The target was a bacterial Hedgehog/Intein (Hint) domain-containing protein, possibly a single domain of it, and the starting design was a 90-residue helical minibinder.

Target sequence: MPDPITHYTPDSSSPAGDFFSVTPDDDTDLSIYCRALYIGTTGDLALISVGGTTVTFRNVAAGSILPVRASRVLDTGTTATDIVALW

Starting design: SSERMIRAMADVLIEFLDRLERAVAENELSGVSADELLAELGSSEEFQRIQAEEFAKYEAGESEEEVLEEFRESMKDFYRKNGLEPVVDS

This is the structural model for those sequences.
Amino acid sequence: MPDPITHYTPDSSSPAGDFFSVTPDDDTDLSIYCRALYIGTTGDLALISVGGTTVTFRNVAAGSILPVRASRVLDTGTTATDIVALW
Amino acid sequence: SSERMIRAMADVLIEFLDRLERAVAENELSGVSADELLAELGSSEEFQRIQAEEFAKYEAGESEEEVLEEFRESMKDFYRKNGLEPVVDS
């Protein structure tokens, strides 16, 4: 049984390489490009990479870490929740 | 703690991403985009299972260092099995 990271709120300690919560939004870039995303609940994840490509991860299991450089996490196509960016 | 372990596992995965991106940029993986490769790998049940299995070992009491060594080796084998030769270290 995984220890859910969702009880940790990294934005209170915002040094470089820390965690911050992501709210999927089709029209808003992340404030900081991430290097990885932690996915808190099972679902699909749609994002725009820093290279400008739309990337979709299907059926990502809860507790998974996706090593991706993302500029935006899309609301359309994303059914996963409790998404945390690592930068 | 779990947060520290998640960060450590993320760092291993980020290292493999850096190597993949470098290999694509240098045309070592001709005809493919890093984003397309990443989408395929990240959606893989095996990729996600490796993470779940190693984190479960950590929760069961295996040391962080041992889990991370096993995780790194498992990810290396996963990349090789998927046609991604060892990332160039030069």

The design lay across a largely β-stranded surface. On binder helix 1, I6, A10, L13, I14 and L17 covered a mostly nonpolar strip that included target F19, A36, Y38, I65, P67 and V68. Binder R7 reached the target's C-terminus, while binder D18 and E21 formed salt bridges with target R69. Helix 2 ran along the target from S49 to R58, and helix 3 met target V60, A61, I65 and P67.

All structures and binding changes described here came from a computational model that assessed predicted interfaces, and none was measured. Each mutant was made from the incumbent, the best design up to that point, and compared with it. Mutations always refer to the binder.

## Mutant 1: A39W+Q51I

Binder A39, on helix 2, only grazed target V55, T56 and F57. Q51, on helix 3, lay against target I65 and hydrogen-bonded to its backbone.

The mutant underperformed in silico by a wide margin. The model could not place it on the target with confidence, so its contacts were unknown. Tryptophan may have been too bulky for the alanine's space, and isoleucine has no side-chain group for hydrogen bonding, but the two effects could not be separated.

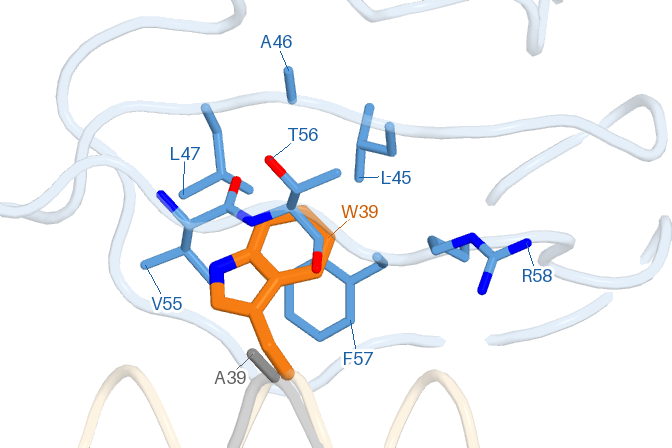
A39W, with the mutant laid onto the earlier design's pose near target V55, T56 and F57; the old side chain is gray, the new one orange and target residues blue. Each close-up shows one of several predicted models, with close polar atoms joined by dashes; the text goes by what most predictions agree on, which may be fewer bonds.

## Mutant 2: Q51Y

This mutation changed only binder Q51, the glutamine that both touched target I65 and bonded to its backbone.

It was predicted to weaken binding. Tyrosine kept the side-chain contact with I65 but lost the hydrogen bond, and on helix 1, I6 left target Y38 and R7 left target F19. An exposed backbone group needs a polar partner at the right distance and angle, which the flexible amide probably supplied better than a rigid ring.

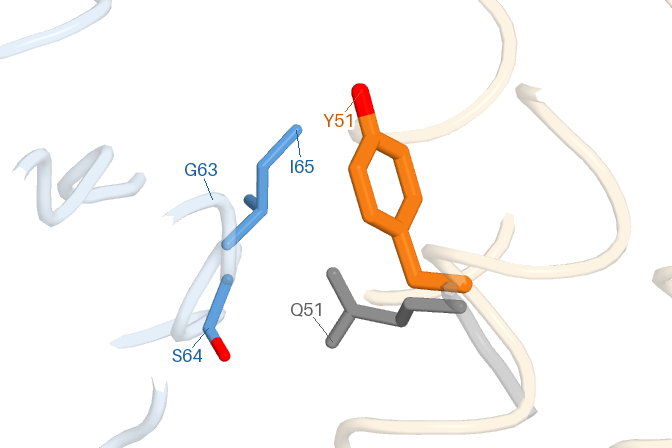
Q51Y beside target G63, S64 and I65.

## Mutant 3: D18G

Binder D18, on helix 1, formed a salt bridge with target R69.

Predicted binding was essentially unchanged. Glycine made no lasting contact, so the salt bridge appeared dispensable, perhaps because binder E21 also paired with R69. Exposed ion pairs often add little, since water already solvates both charges well. The starting design remained the incumbent.

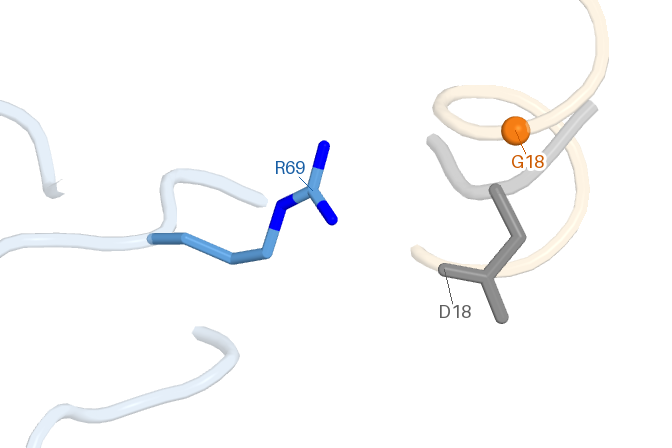
D18G beside target R69.

## Mutant 4: S2M

Binder S2, at the start of helix 1, had only a faint contact with target D3.

The mutant outperformed the starting design in silico and became the incumbent. Methionine itself had no persistent partner on the target. Elsewhere, binder F55 settled against target I65, while binder L38 lost touch with target F57, P67 and V68. A small shift in how the helices sat may have been responsible, but these contacts gave no clear explanation.

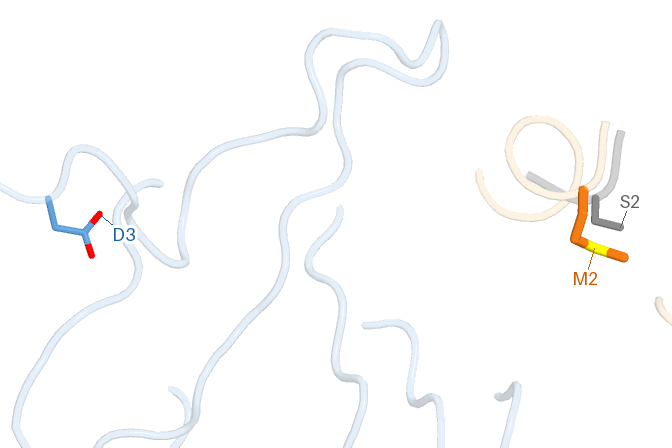
S2M near target D3.

## Mutant 5: E3P

In the incumbent, binder E3 just brushed target F19 from the first turn of helix 1.

Proline here was predicted to weaken binding, and the mutant was set aside. The new ring rested against target Y8, and binder L38 regained target F57 and V68. Proline is usually tolerated in a helix's first turn and can stack against aromatic rings, so the contacts did not account for the decline.

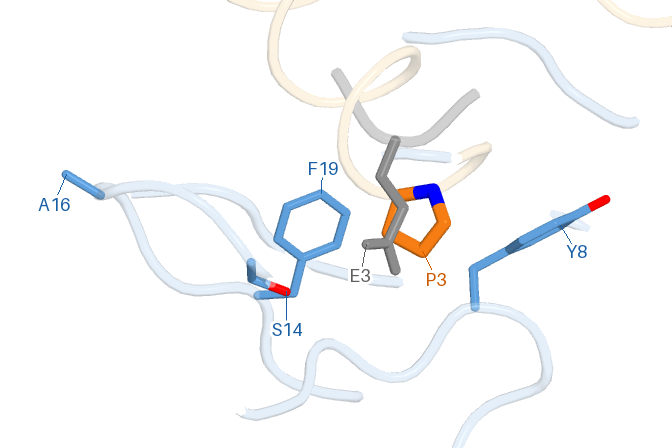
E3P with target Y8, S14, A16 and F19.

## Mutant 6: R7M+F55Q

Binder R7 lay against target F19 and L86, hydrogen-bonded to the backbone of target W87 and formed a salt bridge with target D18, though it also sat near the like-charged target R35. Binder F55 touched target I65.

Predicted binding weakened sharply. M7 kept the nonpolar contacts but neither polar one, and Q55 exchanged I65 for a hydrogen bond to the backbone of target G63. Despite gains at binder E3 and L38, helix 1 residues A10, L17 and E21 lost contacts. Either mutation could have unsettled the interface, and this pair alone could not apportion the loss.

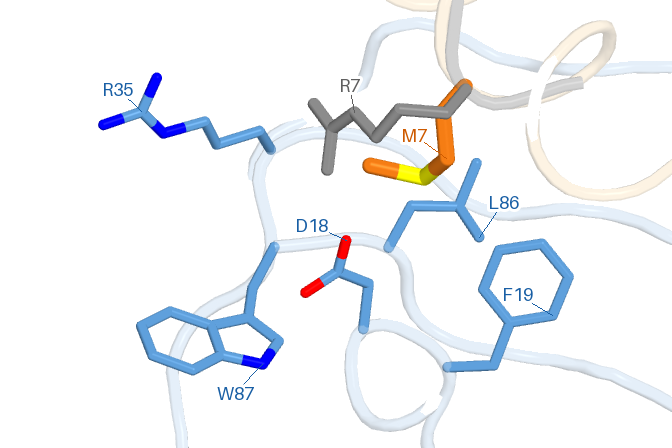
R7M with target D18, F19, R35, L86 and W87.

## Mutant 7: E3P+E69A

Binder E3 was again changed from its marginal position by target F19. Binder E69, on helix 4, had no regular contact with the target.

Together the mutations outperformed the incumbent in silico, and both were carried forward alongside S2M. P3 met target Y8 as before, and A69 stayed off the interface. Since this mutant differed from mutant 5 only by E69A, that mutation made the difference in the proline background. Alanine may have favored the helix or eased charge repulsion within the acidic binder, but no target contact explained it, and E69A was not tested without the proline.

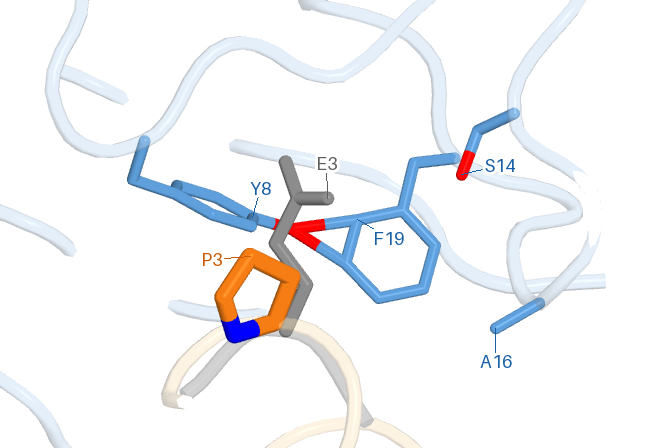
E3P, from the double mutant, with target Y8, S14, A16 and F19.

## Mutant 8: E65D

Binder E65, also on helix 4, made no sustained contact with the target.

The mutant underperformed in silico. Aspartate kept the charge and likewise stayed clear of the target. It is a poorer helix former than glutamate, so the cost may have arisen within the binder's own fold.

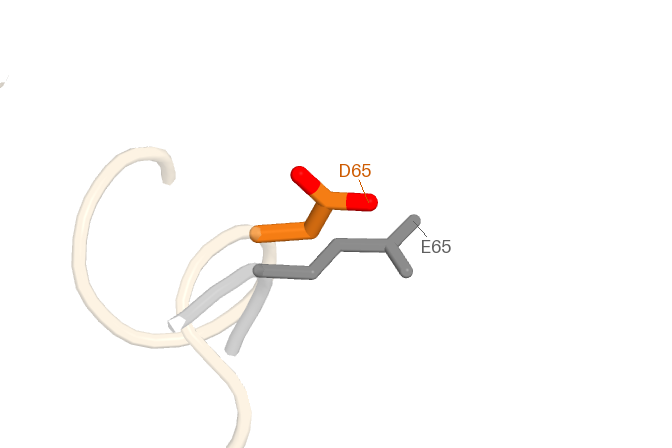
E65D, with no target residue close enough to be drawn.

## Mutant 9: P3K+Q48N

Binder P3 rested on target Y8. Q48, on helix 3, lay over target V60 and A61 and hydrogen-bonded to the A61 backbone.

The pair was predicted to weaken binding. K3 touched both Y8 and F19. N48 still touched A61 but lost V60 and bonded to target S64 instead, which binder Q51 now also contacted. Asparagine, one methylene shorter, plausibly could not reach the original backbone partner, although the lysine may have shared in the loss.

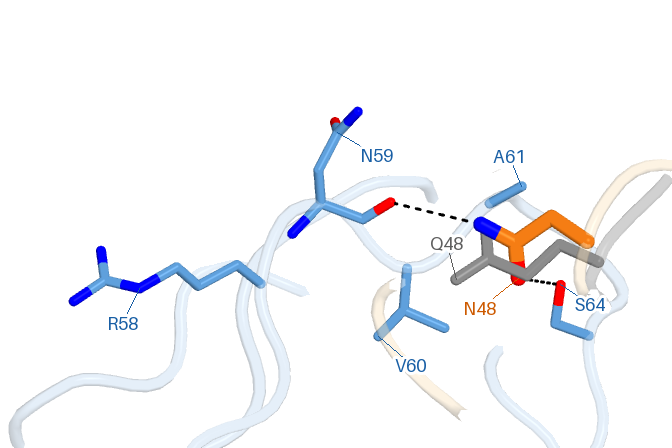
Q48N with target V60, A61 and S64.

## Mutant 10: L13R+D18Q

Binder L13 sat against target I65 and P67 in the middle of the nonpolar strip, and binder D18 paired with target R69.

This mutant fell far below the incumbent in silico, and no reliable bound arrangement emerged. Because D18 had earlier given way to glycine without a clear cost, L13R was the likelier cause: it would bury a long, charged side chain on a hydrophobic patch. Neither mutation was tested alone.

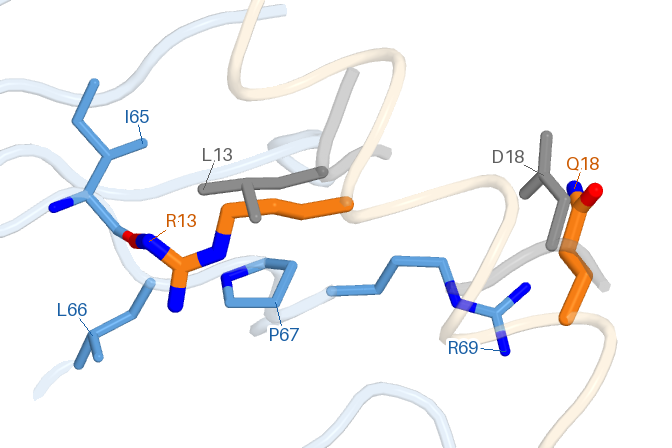
L13R+D18Q with target I65, L66, P67 and R69.

## Mutant 11: R7M

In this incumbent, binder R7 touched target F19 and L86, bonded to the W87 backbone and remained close to target R35.

Methionine alone was predicted to weaken binding greatly. It preserved the F19 and L86 contacts but lost the hydrogen bond. A salt bridge between binder D11 and target R35 appeared among other new contacts, while binder A10, I14 and L17 lost target I65, A36 and V68, respectively. The arginine's polar tip seemed to hold helix 1 in position, which apparently mattered more than any repulsion from R35.

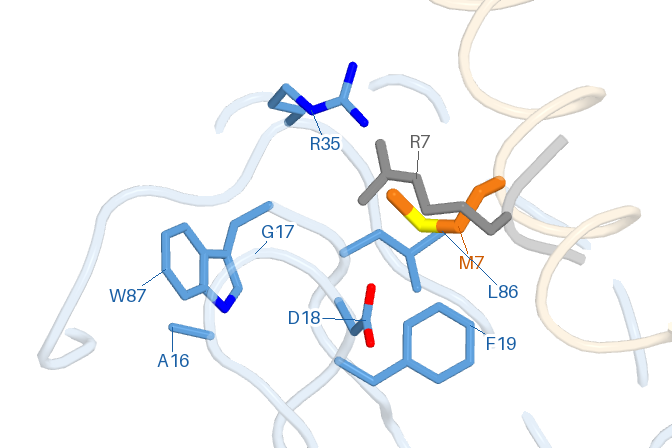
R7M with target F19, R35, L86 and W87.

## Mutant 12: R7M+S44D

The same replacement of binder R7, with its F19, L86 and W87 contacts, was combined with a mutation at S44, a binder loop residue with no steady partner on the target.

The mutant underperformed heavily in silico. D44 stayed out of contact, and M7 again retained only the nonpolar interactions. Binder I14 and L17 once more lost target A36 and V68. R7M was enough to explain a large loss, and S44D did not rescue it.

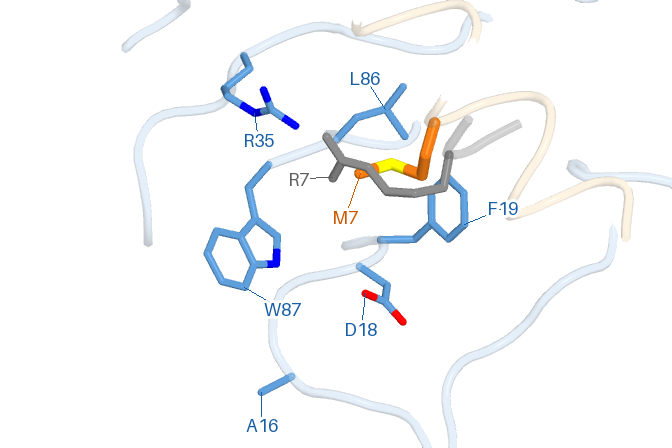
R7M, from the double mutant, with target D18, F19, R35, L86 and W87.

## Mutant 13: R7Q

Here a neutral polar side chain replaced binder R7, which had spanned target F19, L86 and the W87 backbone.

A large weakening of binding was predicted. Q7 kept F19 and hydrogen-bonded to target R35, but reached neither L86 nor W87, and binder A10, I14 and L17 lost the same contacts as in mutant 11. Polarity alone was therefore insufficient. Both methionine and glutamine lost the W87 bond, suggesting that the site needed arginine's reach and guanidinium group, and possibly its charge.

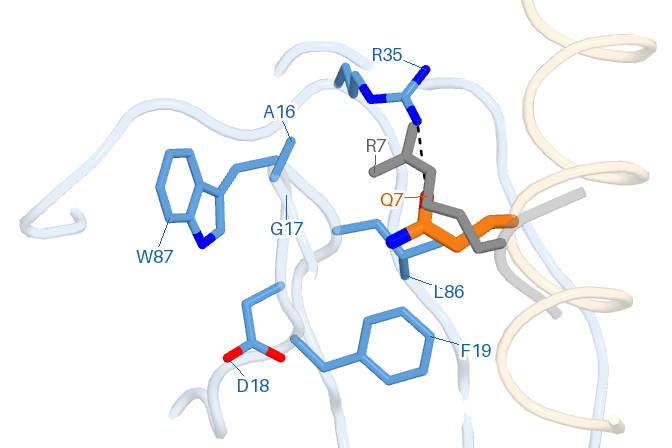
R7Q with target F19, R35, L86 and W87.

## Mutant 14: P86N

Binder P86 lay in the C-terminal loop and did not engage the target.

The mutant performed on a par with the incumbent in silico and was not retained. Asparagine also made no contact, and the only addition was binder Q51 touching target S64. This part of the tail appeared to have little bearing on the interface.

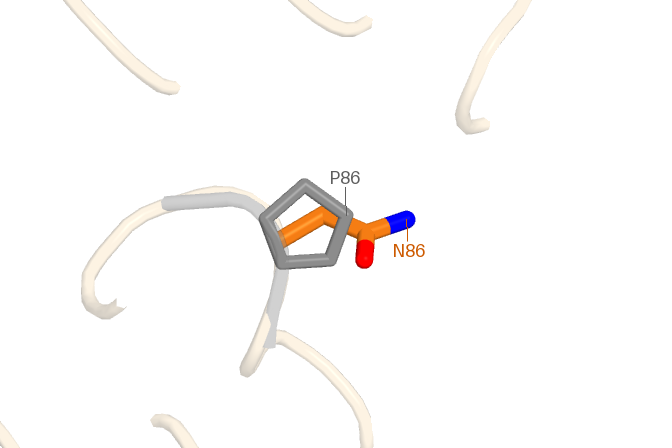
P86N, with no target residue near enough to be shown.

## Mutant 15: L17A

Binder L17, on helix 1, contacted target P67, V68 and R69.

The model predicted no appreciable change in binding, and the incumbent stood. Alanine retained only P67, while binder D18 gained a salt bridge with target R35 and helix 2 adjusted around target S49 and V55. These changes may have compensated, or the leucine's bulk may have contributed less than its contacts implied.

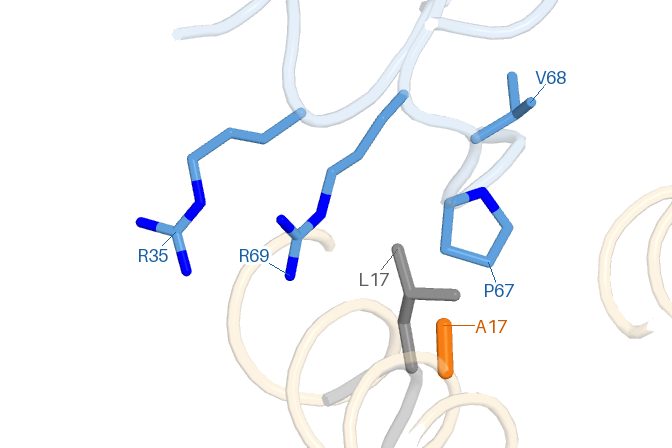
L17A with target R35, P67, V68 and R69.

## Mutant 16: I14V

Binder I14, one helical turn before L17, lay against target R35 and A36.

Although it removed only one carbon, the mutation was predicted to weaken binding severely. Valine kept R35 but no longer reached A36. Binder R7, L17 and D35 lost target F19, V68 and V55, respectively, and new contacts, including the binder D11 salt bridge to R35, did not compensate. Isoleucine probably filled the space over A36 closely enough to help seat the whole helix.

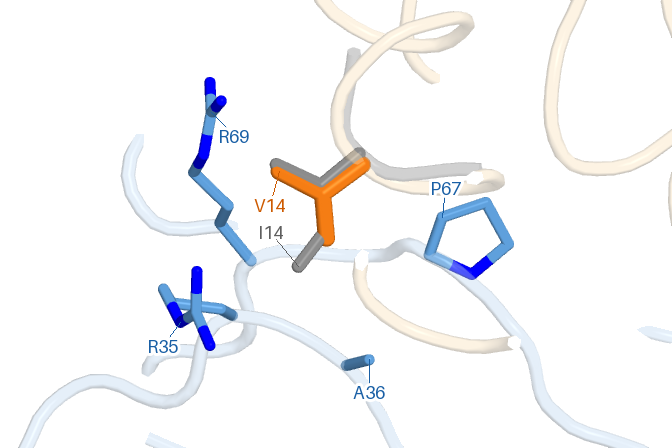
I14V with target R35, A36, P67 and R69.

## Mutant 17: A10V+Q48L

Binder A10 touched target I65. Binder Q48 covered target V60 and A61 and bonded to the A61 backbone.

The mutant substantially underperformed in silico. V10 contacted target A36 instead of I65, and L48 moved to target G63 without a hydrogen bond. Binder I6 lost target Y38, and R7 lost target F19 and L86. A branched side chain may have crowded helix 1, and leucine could not replace the amide's bond, but their shares of the loss were unresolved.

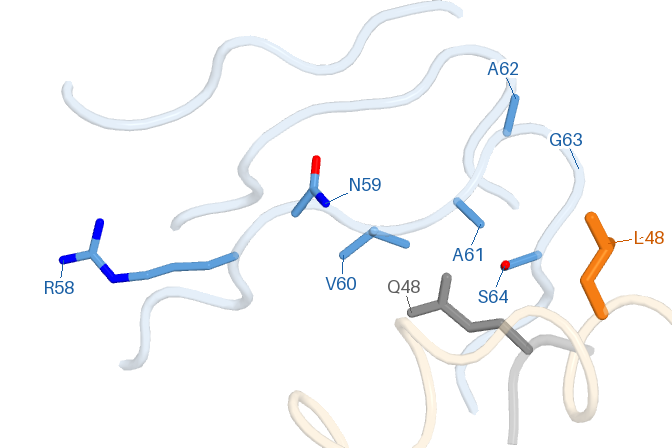
Q48L with target V60, A61, G63 and S64.

## The final design

The best design was mutant 7, carrying S2M+E3P+E69A. It far outperformed the starting design in silico, and its interface was predicted with confidence.

Final sequence: SMPRMIRAMADVLIEFLDRLERAVAENELSGVSADELLAELGSSEEFQRIQAEEFAKYEAGESEEEVLAEFRESMKDFYRKNGLEPVVDS

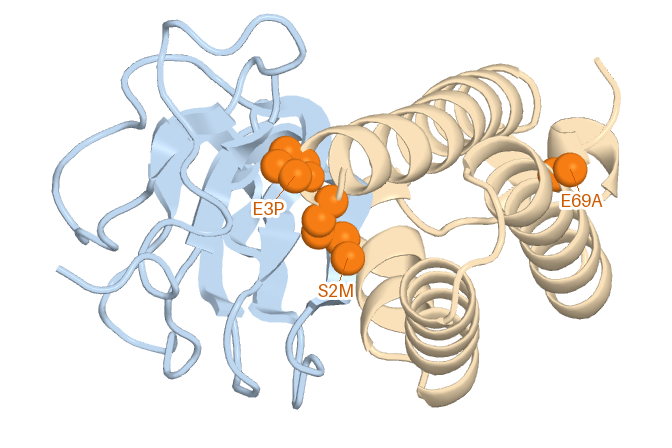
The final complex, with the target pale blue, the binder pale orange and side chains that differ from the start shown as orange spheres.

## What the predictions favored

The predictions favored a closely fitted helix 1. The clearest requirements were arginine at binder position 7, reaching over target F19 and L86 to the W87 backbone, and isoleucine at 14, against target R35 and A36. With less certainty, they favored a small residue at 10 and a hydrophobic one at 13, over target I65 and P67. On helix 3, glutamines at 48 and 51 suited the backbones of target A61 and I65, though only 51 was tested alone. Binder I6, F47 and F55 added nonpolar coverage, but their individual contributions were not established.

Binder positions 17, 18 and 86 tolerated the single replacements tried. The gains involved M2 and, with P3 present, A69, neither of which steadily touched the target, so positions outside the interface also mattered.

The predictions argued against shortening I14, replacing R7 to relieve its proximity to target R35, or giving up the glutamines' backbone hydrogen bonds. Paired mutants also cautioned against charge at 13 and added bulk at 10 or 39. New contacts alone were a poor guide: the salt bridge from binder D11 to target R35 appeared repeatedly in mutants predicted to bind far more weakly.